Tuning a nanobody against a Leptospira leucine-rich repeat protein

The target is a leucine-rich repeat protein from Leptospira interrogans, or possibly one domain of it. The site spans neighbouring strands and their adjoining loops, mixing hydrophobic, polar and charged side chains. The binder is a 122-residue nanobody, numbered sequentially along its chain rather than by an antibody scheme. All structures and outcomes here are computer predictions, not measurements.

Target sequence: MKDYSVILSSLSIMKIQYTALNRNRSMFFGFRRHVRIFLTIVFGLFSVQLQANDGYETFTNLKEALEHASSFSSSNVRILDLSRQKFAVFPKEIWELKKLVILNVNTNQLDALPEKIGRLKGLQMLDLSHNRLTTLPSEIGQLHNLTELYLQYNRIKTLPEEIARLQNLRKLTLYENPIPPQELDKIRKLLPNCEIRF

Starting nanobody: QVQLQESGGGLVQAGGSLRLSCAASGSTSSIDLMGWYRQAPGKEREFVATIIDEDHIYYADSVKGRFTISRDNAKNTVYLQMNSLKPEDTAVYYCAVALRGPFGFPREPSYWGQGTQVTVSS

In the starting model, the binder's D32 in CDR1 forms a salt bridge with target R84, while I52, H56 and Y58 in CDR2 gather around target H130. CDR3 lies over the strands, with its F103 against target T58, I79 and I102. Each round mutates the best design so far, called the reference. All mutations are in the binder.

Round 1 tries E108L, and the modelled interaction gets weaker. In the reference, this CDR3 glutamate forms a salt bridge with target R197. The variant has no reliable pose to inspect, but leucine cannot pair with arginine that way, so the lost charge is a likely cause.

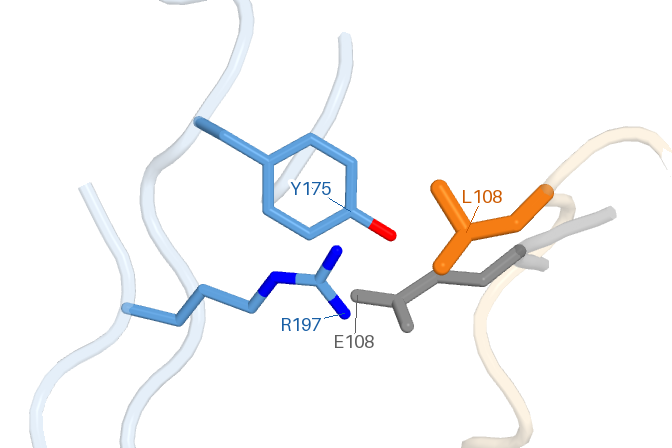
E108L beside target Y175 and R197, with the old side chain in gray, the new one in orange and target residues in blue. These views use one predicted model apiece and draw its polar contacts as dashes; a bond that most other predictions lack is treated as absent in the text.

Round 2 combines Y58N and G104E, and the pair underperforms in silico. Binder Y58 hydrogen-bonds to target H130 and rests against it and Y153, while G104 in CDR3 only grazes target D127 and Y150. The variant cannot be placed with confidence. An acid near D127 could be unfavorable, but either mutation may be responsible.

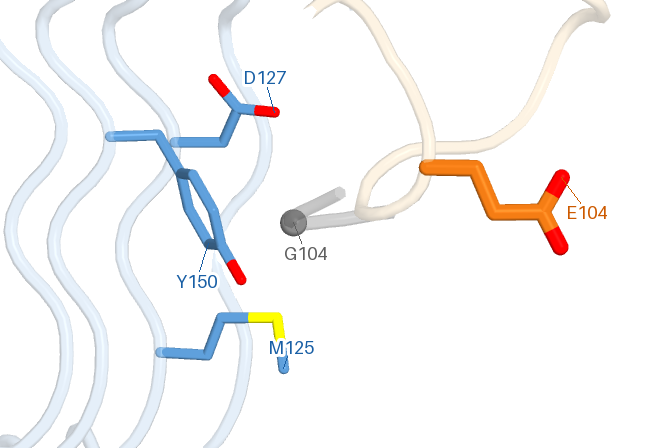
G104E near target M125, D127 and Y150, with the variant overlaid on the reference pose.

Round 3 makes P106M, which is predicted to boost binding greatly. The CDR3 proline leaned on target Y150. Methionine instead lies against target N106 and H130, and its backbone hydrogen-bonds to target D127. Proline has no backbone NH to donate, so replacing it plausibly lets the loop settle onto the strands. Binder G104 also gains a backbone hydrogen bond to target N104, F105 reaches target I102, and framework F47 meets target Y153. This becomes the reference.

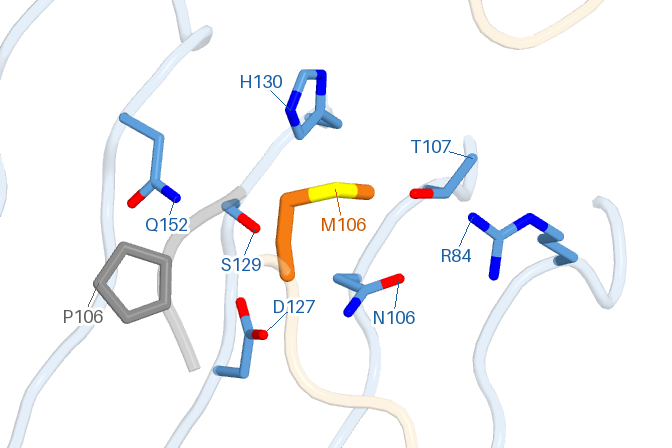
P106M among target N106, D127, H130 and Q152, with the old binder overlaid on the new pose.

Round 4 brings S29D with G104S, and the modelled interface deteriorates sharply. Binder S29 in CDR1 has no consistent contact, whereas the backbone of G104 now hydrogen-bonds to target N104 and N106. That makes the glycine the likelier sensitive spot, though a double mutant with no dependable pose cannot settle it.

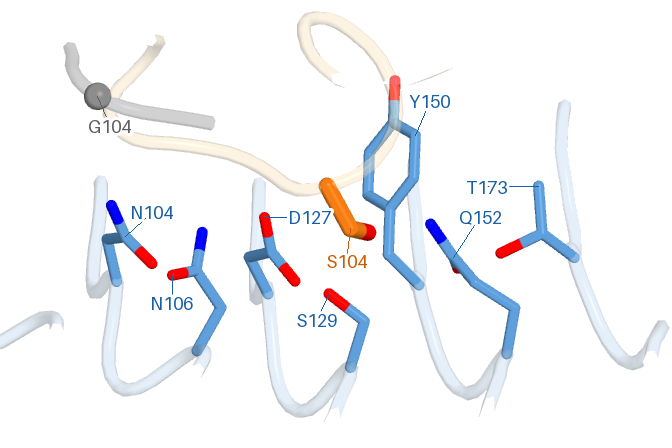
G104S near target N104, N106 and D127, with the variant overlaid on the reference pose.

Round 5 tests Y58H and M106R, leaving predicted binding essentially unchanged. Histidine keeps the contact with target Y153 but loses those with H130. Arginine trades methionine's contacts for hydrogen bonds to target T107 and H130, while bringing its positive charge close to target R84. Gains and losses may cancel, and the reference stays.

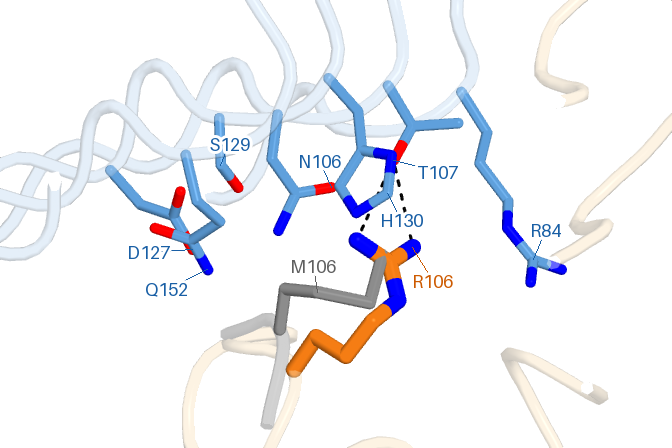
M106R beside target R84, T107 and H130.

Round 6 introduces G104P, and the predicted effect is strongly negative. Proline touches target M125, but glycine's backbone hydrogen bonds are gone. Binder F103 loses its own bond to target N104, F105 comes away from target I102 and N104, and R107 ends up near the like-charged target R84, despite gaining a hydrogen bond to target T107. The rigid ring appears to disrupt the surrounding loop.

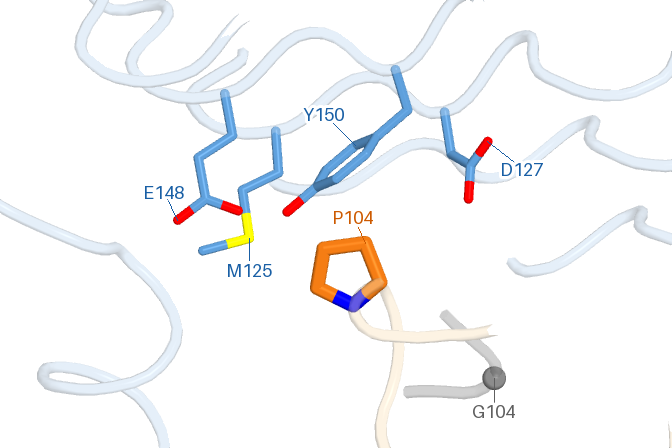
G104P near target M125, D127 and Y150, with the old binder overlaid on the new pose.

In round 7, R100D makes the modelled interaction much weaker. This CDR3 arginine sits near target R84, so reversing its charge might look attractive, but it also forms a salt bridge with target D81. Aspartate would turn that attraction into repulsion. This is a plausible explanation only, since no convincing pose emerges.

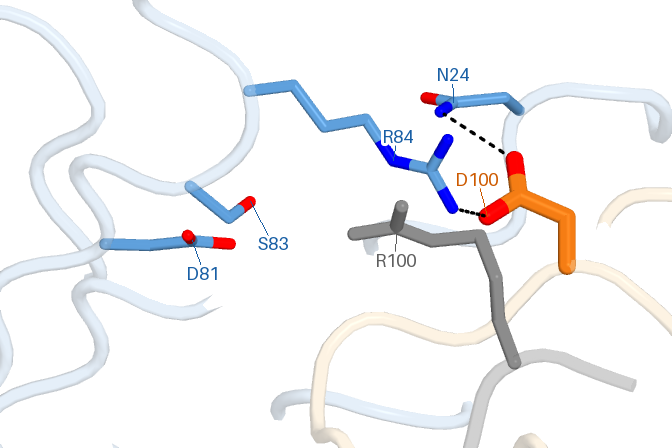
R100D near target D81, S83 and R84.

Round 8 pairs G104R with F105P and is predicted to diminish binding severely. Arginine finds no stable partner. Binder F105 had covered target I102, N104, M125, L126, D127 and Y150, whereas proline keeps only Y150 and adds a backbone hydrogen bond to target Q152. The pose moves, pulling binder F47 and F103 off some of their partners. The blame cannot be divided between the mutations.

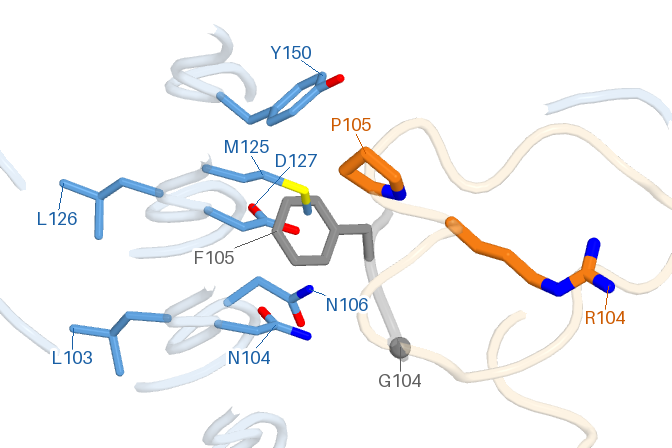
G104R and F105P beside target N104, N106, M125, D127 and Y150.

With D32I and F105S in round 9, the modelled interface deteriorates. Isoleucine still touches target R84 but cannot form the salt bridge, and little serine merely brushes the strand surface that phenylalanine covered. Either loss could account for the result.

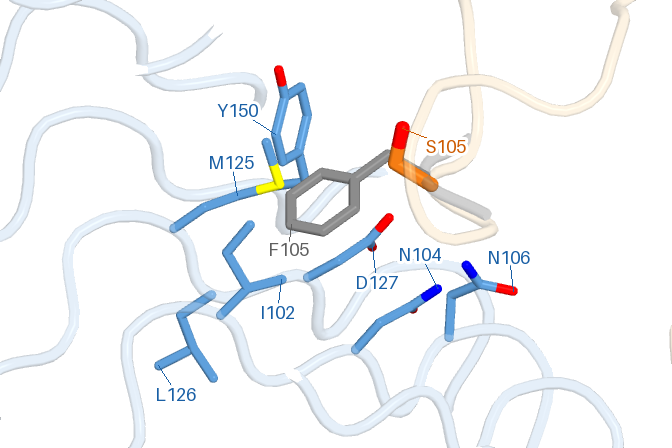
F105S over target I102, N104, M125 and D127.

Round 10 tries F103K with M106Y, and the predicted effect is negative. Lysine keeps the backbone bond to target N104 and touches T58 and I79, but leaves target I102. Tyrosine keeps the backbone bond to target D127 and the contact with H130, but leaves target N106. With those bonds intact, poorer side-chain fit at either position seems the likely cost.

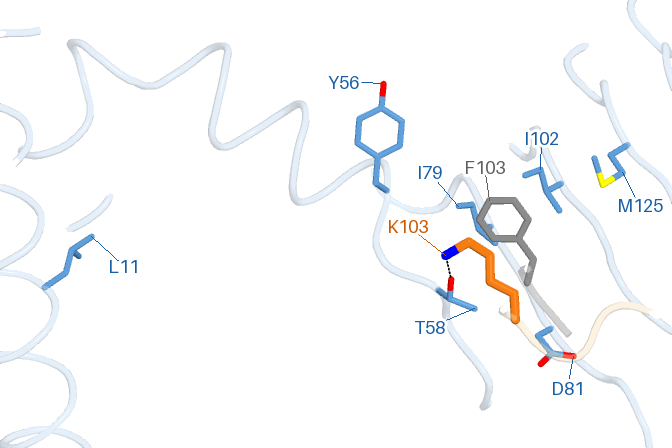
F103K near target T58, I79 and I102.

Round 11 combines Y58A and F105L, which together outperform the reference in silico. Alanine retains target Y153 and gives up H130, while leucine covers less than phenylalanine did, touching target N104 and D127. These reduced contacts do not explain the gain, and neither mutation can be credited alone. Both carry forward.

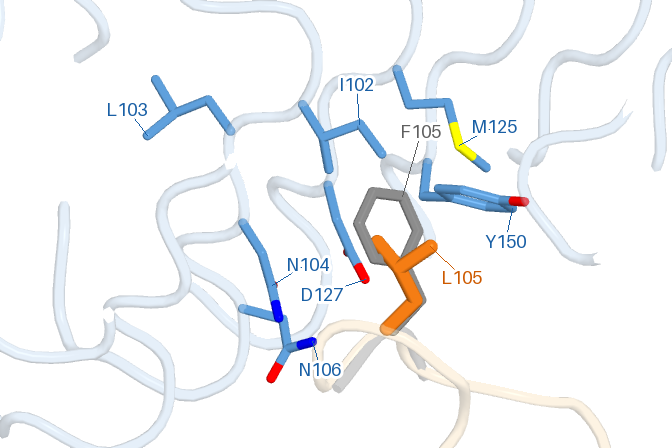
F105L over target I102, N104, M125 and D127.

In round 12, S29D and M106P make the modelled interaction far weaker, with no trustworthy pose. Binder S29 again has no regular partner. Restoring proline removes methionine's side chain and the NH available to target D127, so the result fits round 3, although S29D may contribute.

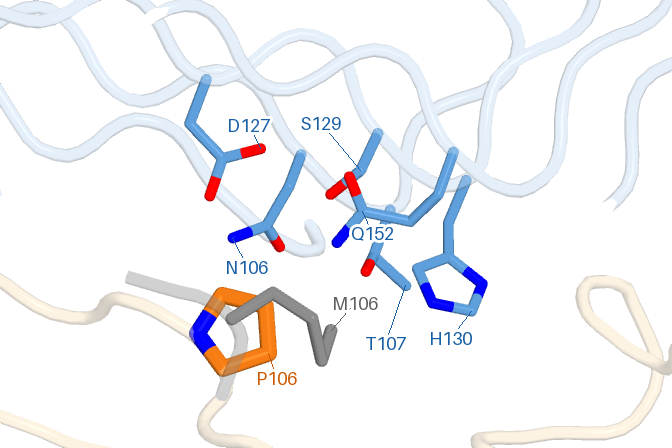
M106P near target N106, D127 and H130.

Round 13 makes G104A, and the variant underperforms in silico by a wide margin. The backbone hydrogen bonds to target N104 and N106 survive, yet the pose shifts, so those bonds alone do not explain glycine's value. Since every replacement tried here, alone or paired, fares worse, the loop probably needs glycine's small size or its backbone freedom.

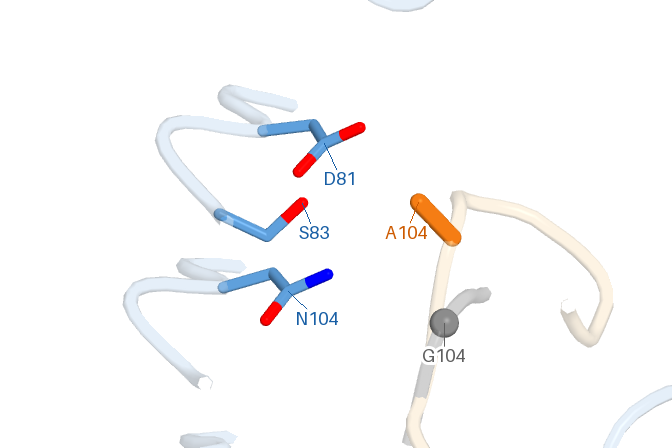
G104A near target D81, S83 and N104.

Round 14 tests I52Y and L105F, and the modelled interface improves greatly. Isoleucine touched target T107 and H130, while tyrosine lies against T107 and R84, whose flat guanidinium group suits an aromatic neighbour. Phenylalanine regains its broad footprint on the strands. Binder R100 now also rests against target R84, the G104 backbone hydrogen-bonds to that arginine, and M106 swaps target N106 for Q152. The gain belongs to the pair, and this becomes the reference.

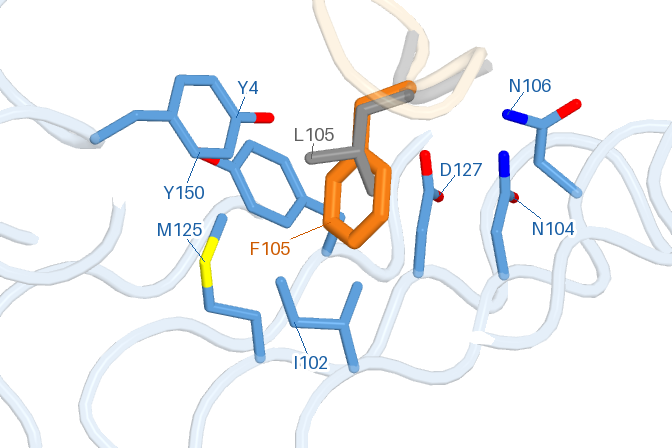
L105F over target I102, N104, M125, D127 and Y150.

Round 15 brings M106F and R107P, which are predicted to diminish binding drastically. Methionine lies along target S129, H130, Q152 and Y153, while binder R107 has no lasting contact. A bulky ring might fit poorly, or proline might distort CDR3, but there is no reliable pose to tell these apart.

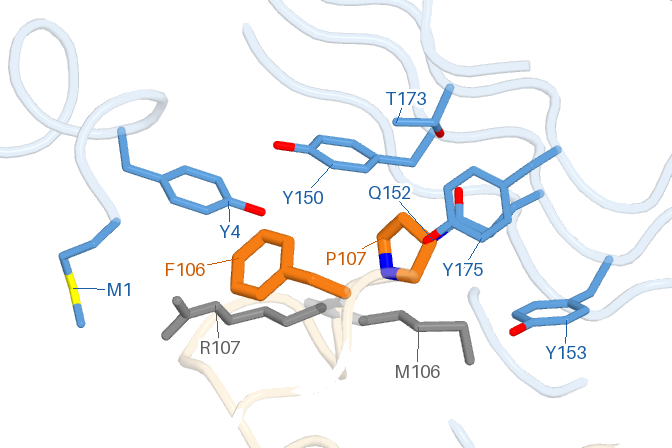
M106F and R107P near target Y150, Q152, Y153 and Y175, with the variant overlaid on the reference pose.

For P102I in round 16, the predicted effect is negative. Neither side chain makes steady contact with the target, yet binder L33 and T50 both lose target Y153. The proline may help indirectly by holding CDR3 in shape.

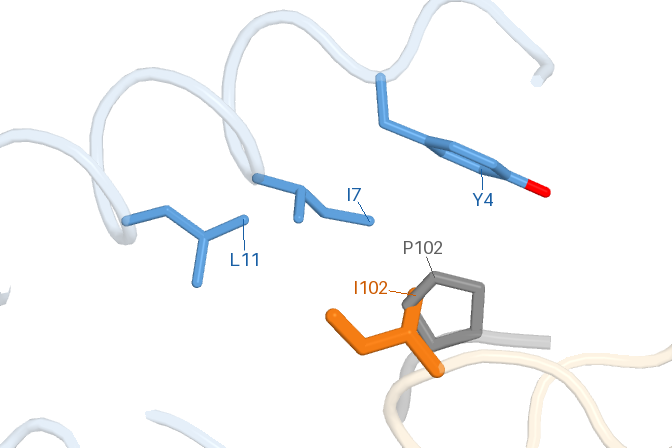
P102I near target Y4, I7 and L11.

Round 17 tries Y52V, and the modelled interaction weakens. Valine keeps target T107 but no longer reaches R84. The contacts that binder R100, G104 and M106 gained in round 14 disappear too, and a new hydrogen bond from binder H56 to the target H130 backbone does not compensate. This single mutation supports a real role for the tyrosine in the model.

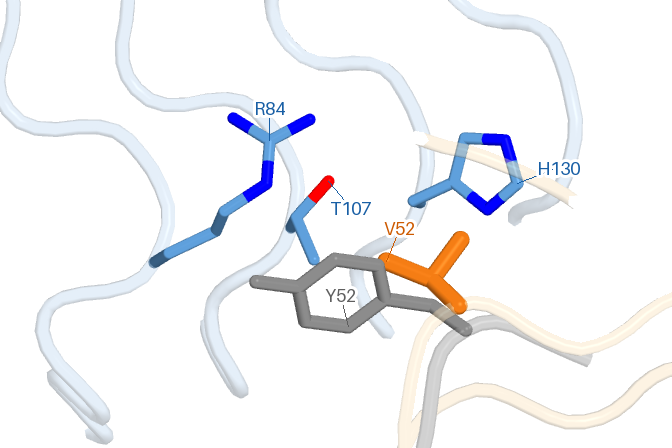
Y52V beside target R84, T107 and H130.

The best design overall comes from round 14 and carries I52Y, Y58A and P106M. It far outperforms the starting nanobody in silico, with a confidently predicted interface.

Final nanobody: QVQLQESGGGLVQAGGSLRLSCAASGSTSSIDLMGWYRQAPGKEREFVATIYDEDHIAYADSVKGRFTISRDNAKNTVYLQMNSLKPEDTAVYYCAVALRGPFGFMREPSYWGQGTQVTVSS

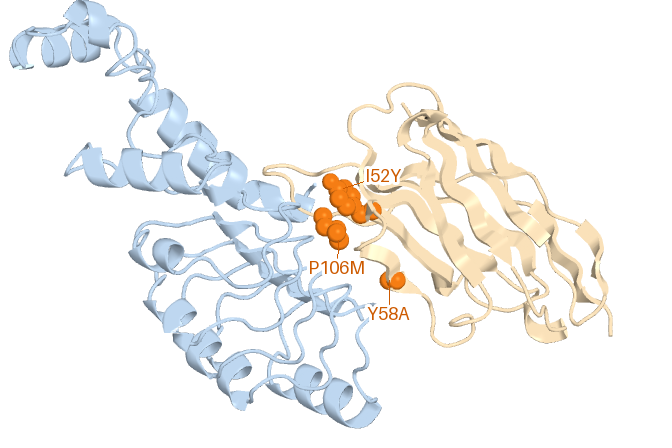
The final complex, with the target in pale blue, the binder in pale orange and side chains that differ from the start as orange spheres.

For this target, the predictions favor a CDR3 whose backbone hydrogen-bonds to target R84, N104, N106 and D127. On the binder, that means glycine at 104 and a flexible residue with a free NH at 106, preferably methionine. Phenylalanines at 103 and 105 cover the patch around target I79, I102, M125 and Y150, although leucine at 105 was tolerated alongside Y58A. Binder P102 appears to support this loop.

Around that core, the models favor tyrosine at binder 52 and an acid at 32 against target R84, an acid at 108 facing target R197, and arginine at 100. Alanine suffices at binder 58, sharing target Y153 with L33, F47 and T50. They disfavor any side chain at binder 104, charge reversal at 100, shrinking Y52, and new prolines from 104 through 107.